Student: The target is ketohexokinase from Sordariomycetes: MLRGIGSPQDADTMKHLILVGACYLDTILNVPRYPEEDAKLRATGVKVRRGGNCPNSLEVLQQLLGEREHLRLYLVSCLPDRASPAAERVLASFGADSKVDFRHCIYRQGHAEAASSYIIRSHRSGSRTIVNYNDLPEMTATEFARIVASFGPDGDTWWHFEVRSTDT

The starting minibinder is: MIEVYASKNFVSVKAGPDSSPSFRKLIEKFEKLYEELGLDDSLQAFINFIVDWAEENDLLFYEDDD

In silico complex, binder last:
């Protein structure tokens, strides 16, 4: 007769880390100096990158996960139309072999642009001037409730919500 | 037990296997109140509701984002 097992067993040890927040596409223009109103300057460089606190955190976390992790990563974000170049750019920014799960993102039909930041960096002053644009409808609690329901009643979930700061 | 962590820019909710049913019930409670009282149906309004609920039940923990 083989001895019985003595080791503890954790049922349902898979954990779900769900980051809920905006994805940005940042366009950064480097200029010699900040332009006056109505001025015309030539940028010395341009860069487009995917930003956002939750997406940036997930990019770092997916690099830290090993093959032995019991942690599944999710992004929940409002994105532009699924067929839009902006949505494709956001998703592709995580890499073809990304461990981040995007199945719960919400795609806003009729909106072509992601949340966007347009940044002018001035070499002369070191300043950064930012103009934001975000026309995506915000997620509703009803939409979020459907996402929560998809994880089953016994899920081991950790929700991390990016919130808007209020002006003081 | 649901644990709620709040900071300047983030709110985190930990809902383990024993507390996931309670988290679902909070969402249902908010949706009912939204329908009955005309509350804003935004995710931000729901997050504020969770923070208020957690504070009332001594389940709210504050964190520093800095």
């Amino acid at each position: 007769m083989l001895r019985g097992i003595g080791s503890p067993q954790d049922a349902d040890t898979m954990k779900h880390l769900i980051l809920v927040g905006a994805c940005y596409l940042d366009t950064i223009l480097n200029v010699p100096r900040y332009p006056e109103e109505d001025a015309k300057l030539r940028a010395t460089g341009v860069k487009v990158r995917r930003g956002g606190n939750c997406p940036n955190s997930l990019e770092v976390l997916q690099q830290l996960l090993g093959e032995r992790e019991h942690l599944r990563l999710y992004l929940v974000s409002c994105l532009p139309d699924r067929a839009s170049p902006a949505a494709e750019r956001v998703l592709a920014s995580f890499g073809a072999d990304s461990k981040v799960d995007f199945r719960h993102c919400i795609y806003r039909q009729g909106h072509a642009e992601a949340a966007s930041s347009y940044i002018i960096r001035s070499h002369r002053s070191g300043s950064r001037t930012i103009v934001n644009y975000n026309d995506l409808p915000e997620m509703t609690a009803t939409e979020f409730a459907r996402i929560v329901a998809s994880f089953g009643p016994d899920g081991d979930t950790w929700w991390h919500f990016e919130v808007r700061s209020t002006d003081t | 037990m649901i644990e709620v962590y709040a900071s300047k820019n983030f709110v985190s909710v930990k809902a383990g296997p024993d507390s996931s049913p309670s988290f679902r019930k909070l969402i249902e409670k908010f949706e009912k109140l939204y329908e009955e009282l005309g509350l804003d149906d935004s995710l931000q309004a729901f997050i504020n509701f969770i923070v208020d609920w957690a504070e009332e039940n001594d389940l709210l923990f504050y964190e520093d984002d800095d």

All structures and binding effects here are predicted from computer models, not measured.

Student: The binder's Glu31 only grazes target Ala141, Thr142 and Ala145. Is the E31Q variant predicted to be the better binder?

Tutor: No, predicted comparable. Gln31 hydrogen-bonds to target Thr142, but a bond at the interface's edge may be worth little more than one to water.

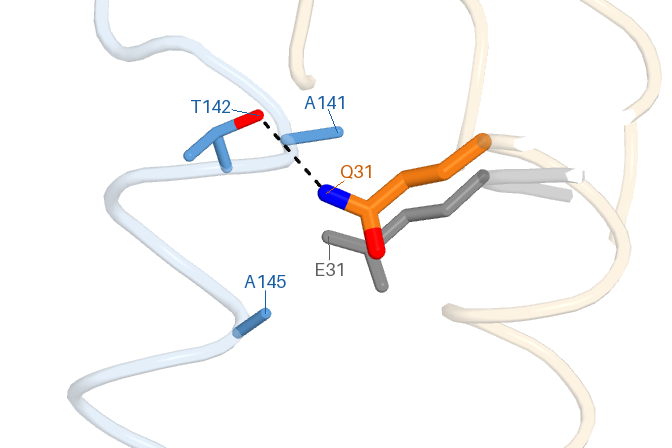
E31Q beside target Ala141, Thr142 and Ala145, with the old side chain gray, the new one orange and target residues blue. Dashes in these pictures mark polar contacts in a single prediction; the discussion ignores those that don't recur across predictions.

Student: Binder Phe23 rests against target Phe144, Val148 and Trp159. Tag F23Y as better, worse or a tie.

Tutor: Worse, the prediction says. Tyr23 keeps Val148 and Trp159 but loses Phe144. Its hydroxyl probably suits this greasy patch poorly.

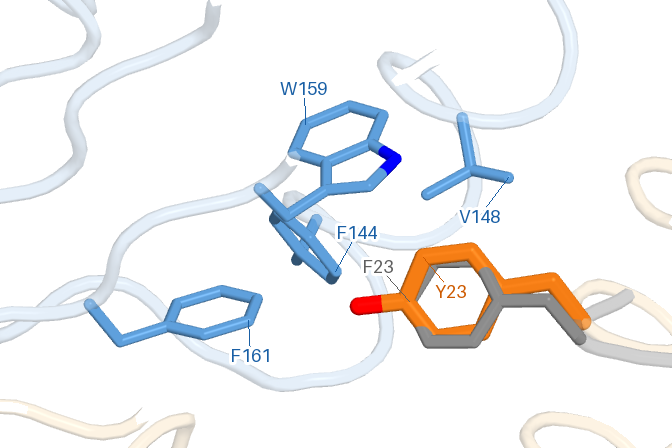
F23Y with target Phe144, Val148, Trp159 and Phe161.

Student: Ser12, on the binder's pairing strand, hydrogen-bonds to target His160. Is S12N an upgrade or a downgrade?

Tutor: Neither; a predicted sideways move. Asn12 keeps that bond and adds packing against His160, apparently too little to matter.

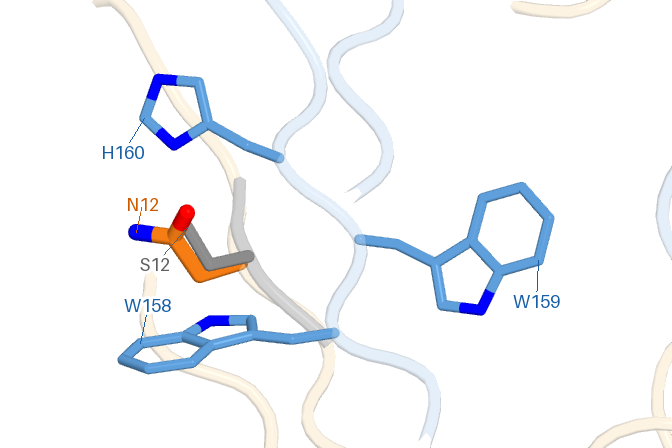
S12N with target Trp158, Trp159 and His160.

Student: Phe30, in the binder's first helix, touches target Ala141. Is F30L worth synthesizing for tighter binding?

Tutor: No, it is predicted to bind far worse. The binder shifts, Leu30 meets target Leu64, and contacts with target Ala141, Phe144 and Phe161 are lost. The ring may brace the binder's helices in position.

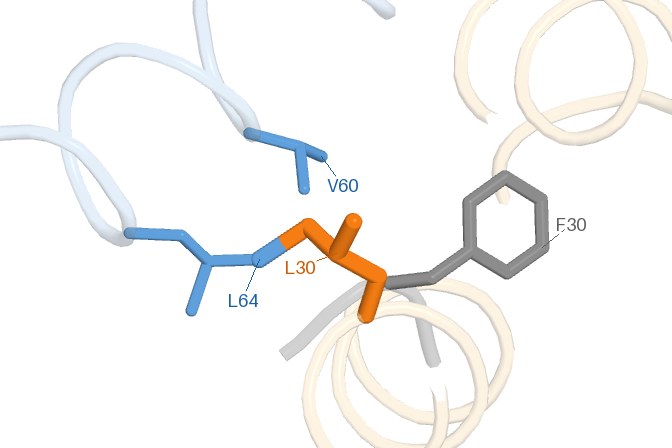
F30L near target Val60 and Leu64, with the old binder overlaid on the new pose.

Student: Ile47, in the binder's second helix, packs against target Phe161. Is I47Y predicted to bind better?

Tutor: No, far worse in the prediction. Tyr47 reaches target Phe161 and Val163, but binder Leu43 loses Phe161. The bulky ring probably disturbs its neighbor's packing.

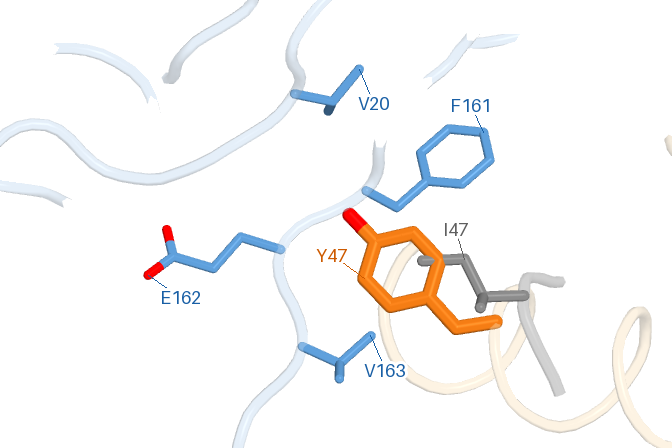
I47Y with target Val20, Phe161, Glu162 and Val163.

Student: How would you tag F23Y, E31W and L43F together? We have met Phe23 and Glu31; binder Leu43 bonds to target Met139 through the backbone and touches Met139, Phe144 and Phe161.

Tutor: Predicted far worse. The model cannot place this binder reliably, so there are no contacts to interpret. F23Y is unfavorable alone, but the blame cannot be apportioned.

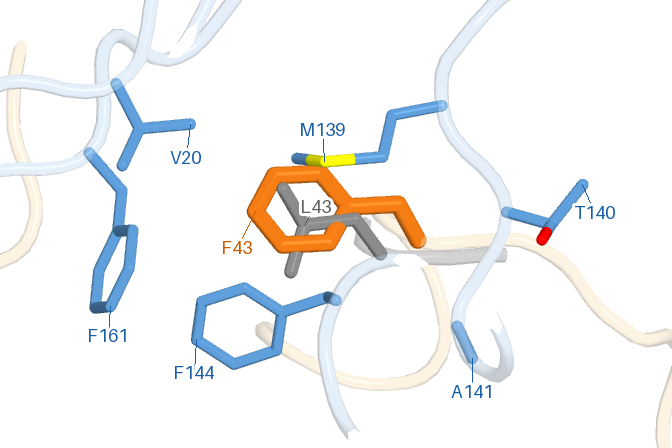
The L43F site with target Met139, Phe144 and Phe161.

Student: Binder Ala15 hydrogen-bonds through its backbone to target Thr157. Upgrade or downgrade for A15V?

Tutor: A predicted upgrade, and it becomes the parent sequence. Val15 keeps the backbone pairing with Thr157, and binder Asp41 gains a bond to target Thr142's backbone. That bond also appears in variants that do not improve, so the contacts leave the gain unexplained. Branched valine may steady the strand.

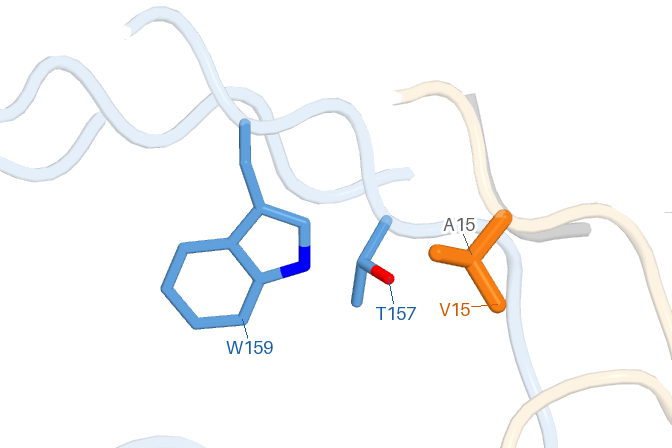
A15V with target Thr157 and Trp159.

Student: Binder Ser12 now touches target Trp158 and bonds to His160. Is S12D worth making?

Tutor: Yes, it is predicted to bind better and joins the parent sequence. Asp12 hydrogen-bonds to and packs against both residues. Binder Phe10 also reaches target Asn53, and binder Gln44 reaches target Val163. Since similarly sized asparagine only ties in the earlier background, the carboxylate probably matters, accepting bonds from both rings' NH groups.

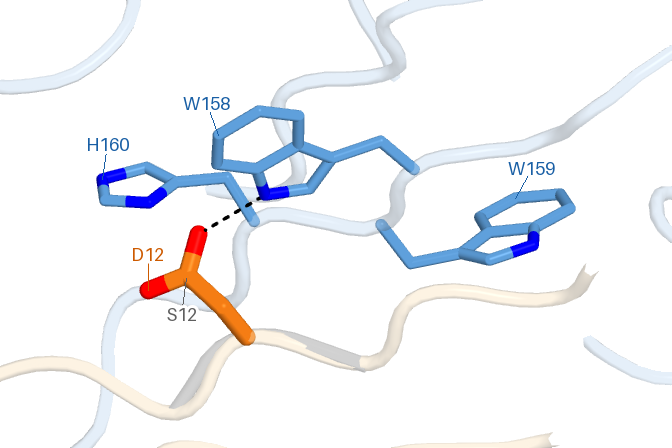
S12D with target Trp158, Trp159 and His160.

Student: In this parent sequence, Glu31 hydrogen-bonds to target Thr142. Is E31A predicted to be the better binder?

Tutor: No, predicted comparable. Ala31 trades the bond for packing against target Ala141 and Thr142, again suggesting that a polar contact here is dispensable.

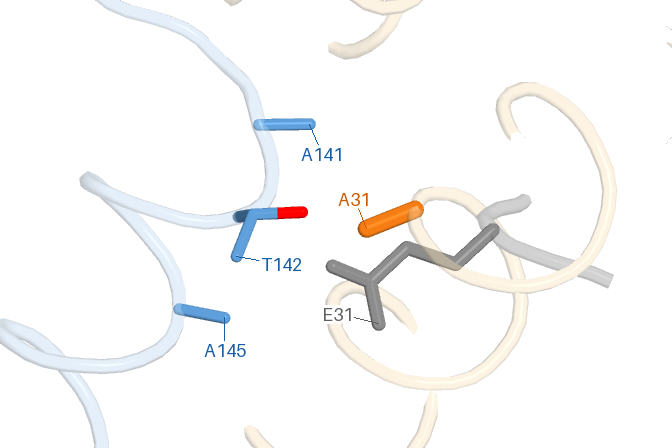
E31A with target Ala141, Thr142 and Ala145.

Student: Binder Phe10 touches target Asn53, His160 and Glu162; Phe30 touches Ala141; and Leu43 touches Met139, Phe144 and Phe161. What tag does F10L with F30R and L43T get?

Tutor: Far worse, by prediction. The binder docks differently: Leu10 has no stable partner, Arg30 meets target Leu64, and Thr43 bonds to target Asn53. Losing so much hydrophobic bulk probably undoes the original fit, though no single mutation can be blamed.

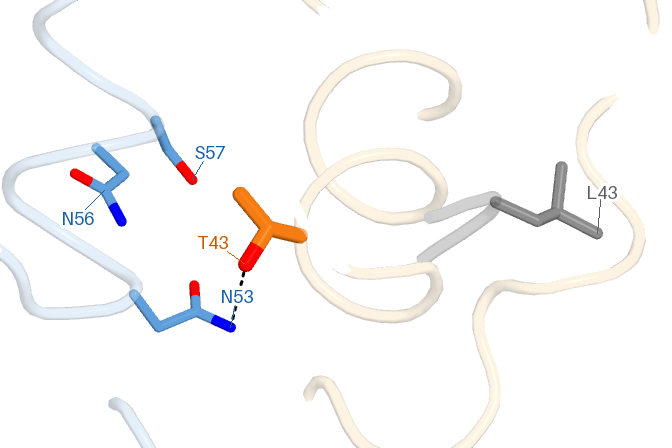
L43T near target Asn53, Asn56 and Ser57, with the old binder overlaid on the new pose.

Student: Binder Val11 pairs with target Phe161 and touches Val163, Asp12 bonds to Trp158 and His160, and Ile27 lies against Phe144, Ala145 and Val148. Is V11D with D12A and I27M an upgrade or a downgrade?

Tutor: A large predicted downgrade. The strand slips, so binder Asp11 pairs with target Val163 and binder Val13 with target Phe161. Ala12 makes only glancing contact, and Met27 touches target Ala141 and Ala145. Adding charge on the strand's greasy face while removing polar bonds opposite could explain the slip.

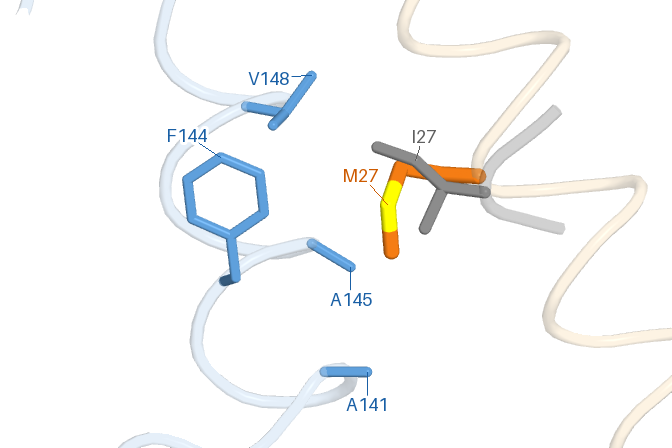
I27M with target Ala141, Phe144, Ala145 and Val148.

Student: Binder Ile47 now contacts target Phe161 and Val163. Is I47F worth synthesizing?

Tutor: No, it is predicted to bind worse. Phe47 keeps the same partners, so the contacts don't show why. Together with tyrosine, it suggests that rings fit poorly here, with a hydroxyl perhaps adding a further penalty.

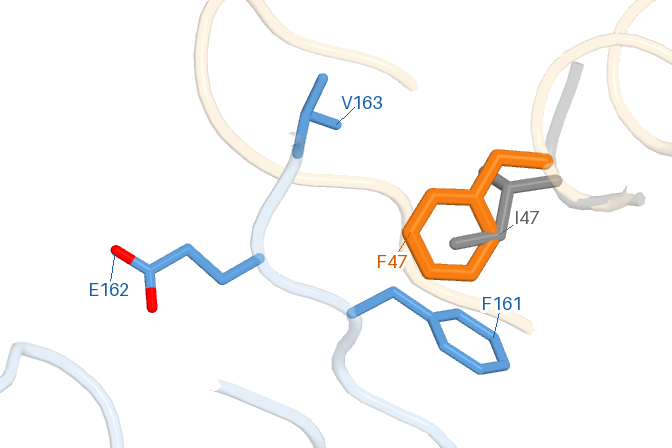
I47F with target Phe161, Glu162 and Val163.

Student: Binder Leu43 sits among target Met139, Phe144 and Phe161. Is L43W predicted to bind better?

Tutor: No, predicted worse. Trp43 keeps those partners and adds target Val20, while binder Gln44 loses target Val163. The pocket may take so large a ring only with strain.

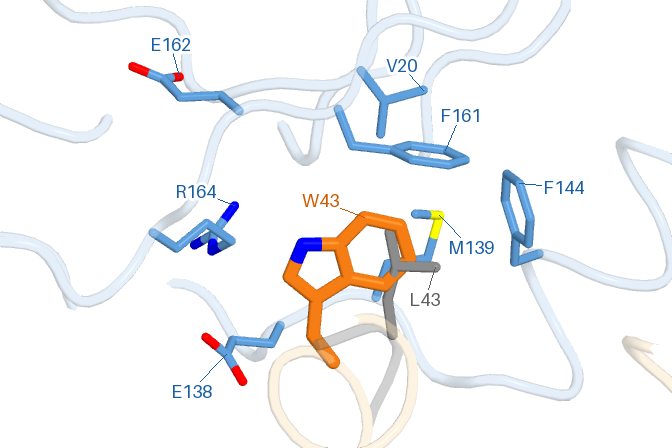
L43W with target Val20, Met139, Phe144 and Phe161.

Student: Binder Ser20 just brushes target Gly152 and Pro153. Better, worse or a tie for S20T?

Tutor: A predicted tie. Thr20 merely skims target Phe151, Gly152 and Gly155, and is probably too short to grip this loop.

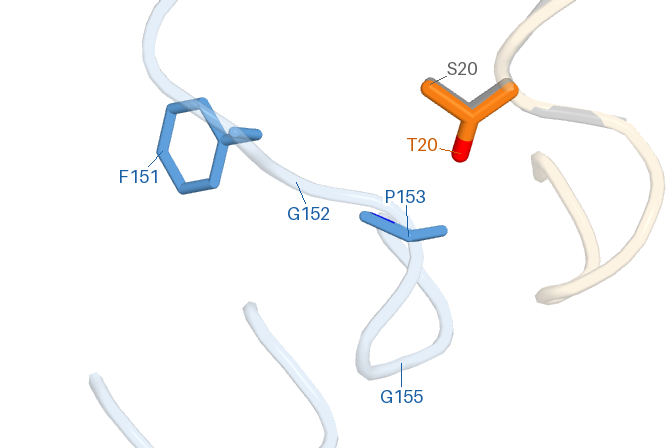
S20T with target Phe151, Gly152, Pro153 and Gly155.

Student: Binder Ser20 is near that loop, Glu31 bonds to target Thr142, and Phe46 touches target Phe144. Upgrade or downgrade for S20Q with E31L and F46L?

Tutor: A predicted upgrade, and all three enter the parent sequence. Gln20 packs against target Pro153 and hydrogen-bonds to Thr157 and the backbone of Gly155. Leu31 touches target Ala141, and Leu46 touches Ala141 and Phe144. Longer reach and added nonpolar packing may both help, but their contributions cannot be separated.

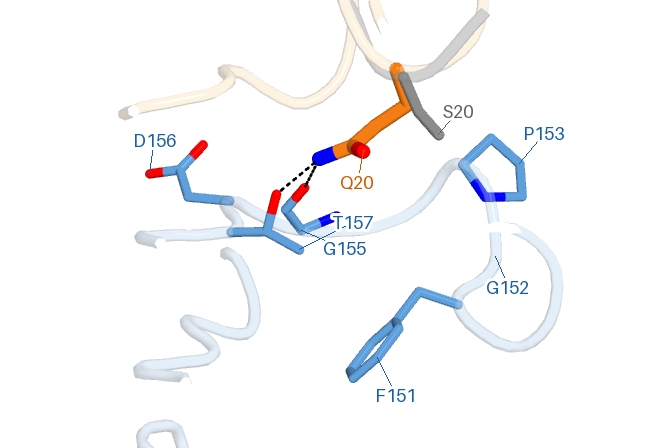
S20Q with target Pro153, Gly155 and Thr157.

Student: Binder Val13 pairs with target Trp159 and touches Phe161, Val15 pairs with Thr157, and Gly16 grazes Gly155 and Asp156. Is V13T with V15N and G16H worth making?

Tutor: No, it is expected to bind worse. Backbone pairing survives, and Asn15 and His16 add bonds to target Thr157 and Asp156, respectively. But Thr13 and binder Leu43 lose target Phe161, and binder Gln20 loses its Thr157 bond. The new polar contacts apparently fail to repay those losses.

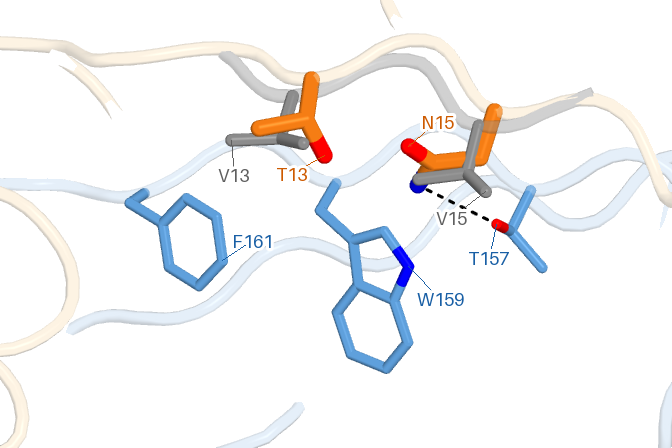
V13T and V15N with target Thr157, Trp159 and Phe161.

Student: Asp41, in a binder loop, makes a backbone hydrogen bond with target Ala141. Is D41N predicted to be the better binder?

Tutor: No, predicted comparable. Asn41 keeps that bond and adds one to target Thr142. The backbone probably matters more here than the charge.

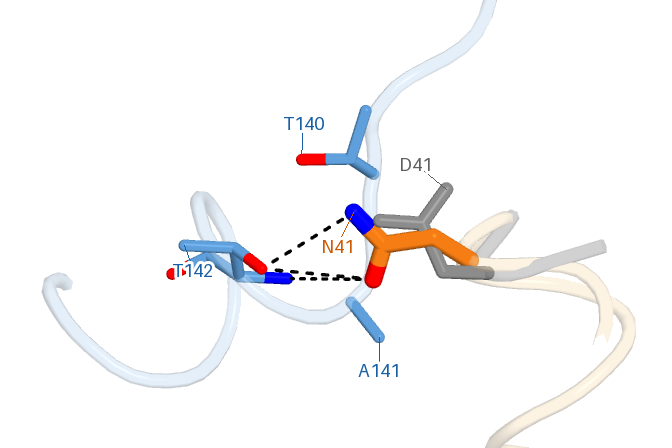
D41N with target Thr140, Ala141 and Thr142.

Student: Which design comes out best overall?

Tutor: The one carrying S12D, A15V, S20Q, E31L and F46L, predicted to bind far better than the start, with a confidently modelled interface: MIEVYASKNFVDVKVGPDSQPSFRKLIEKFLKLYEELGLDDSLQALINFIVDWAEENDLLFYEDDD

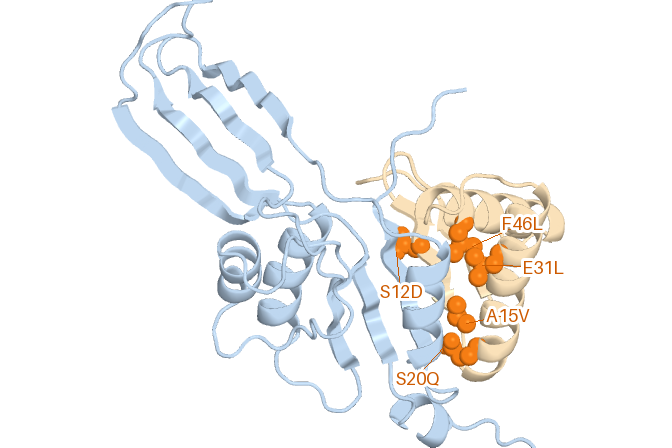
The final complex, with the target pale blue, the binder pale orange and side chains that differ from the start as orange spheres.

Student: What does this target want from a binder?

Tutor: The predictions favor a strand whose positions 9, 11, 13 and 15 pair with target Val163, Phe161, Trp159 and Thr157. Valine suits 11, 13 and 15, while aspartate at 12 engages target Trp158 and His160 on the opposite face.

They also favor well-fitted hydrophobic side chains over the target's nonpolar surface around Ala141, Phe144, Val148 and Phe161: binder Phe23, Ile27, Phe30, Leu43 and Ile47. Gln20, Leu31 and Leu46 are favored as a set. Position 31 is fairly tolerant, and the backbone contact at 41 works with aspartate or asparagine.

The predictions disfavor large rings at 43 and 47, a hydroxyl on the ring at 23, shrinking Phe30 to leucine, and combinations that make the strand's valines polar. Extra contacts are of little use if they disturb the packing already there.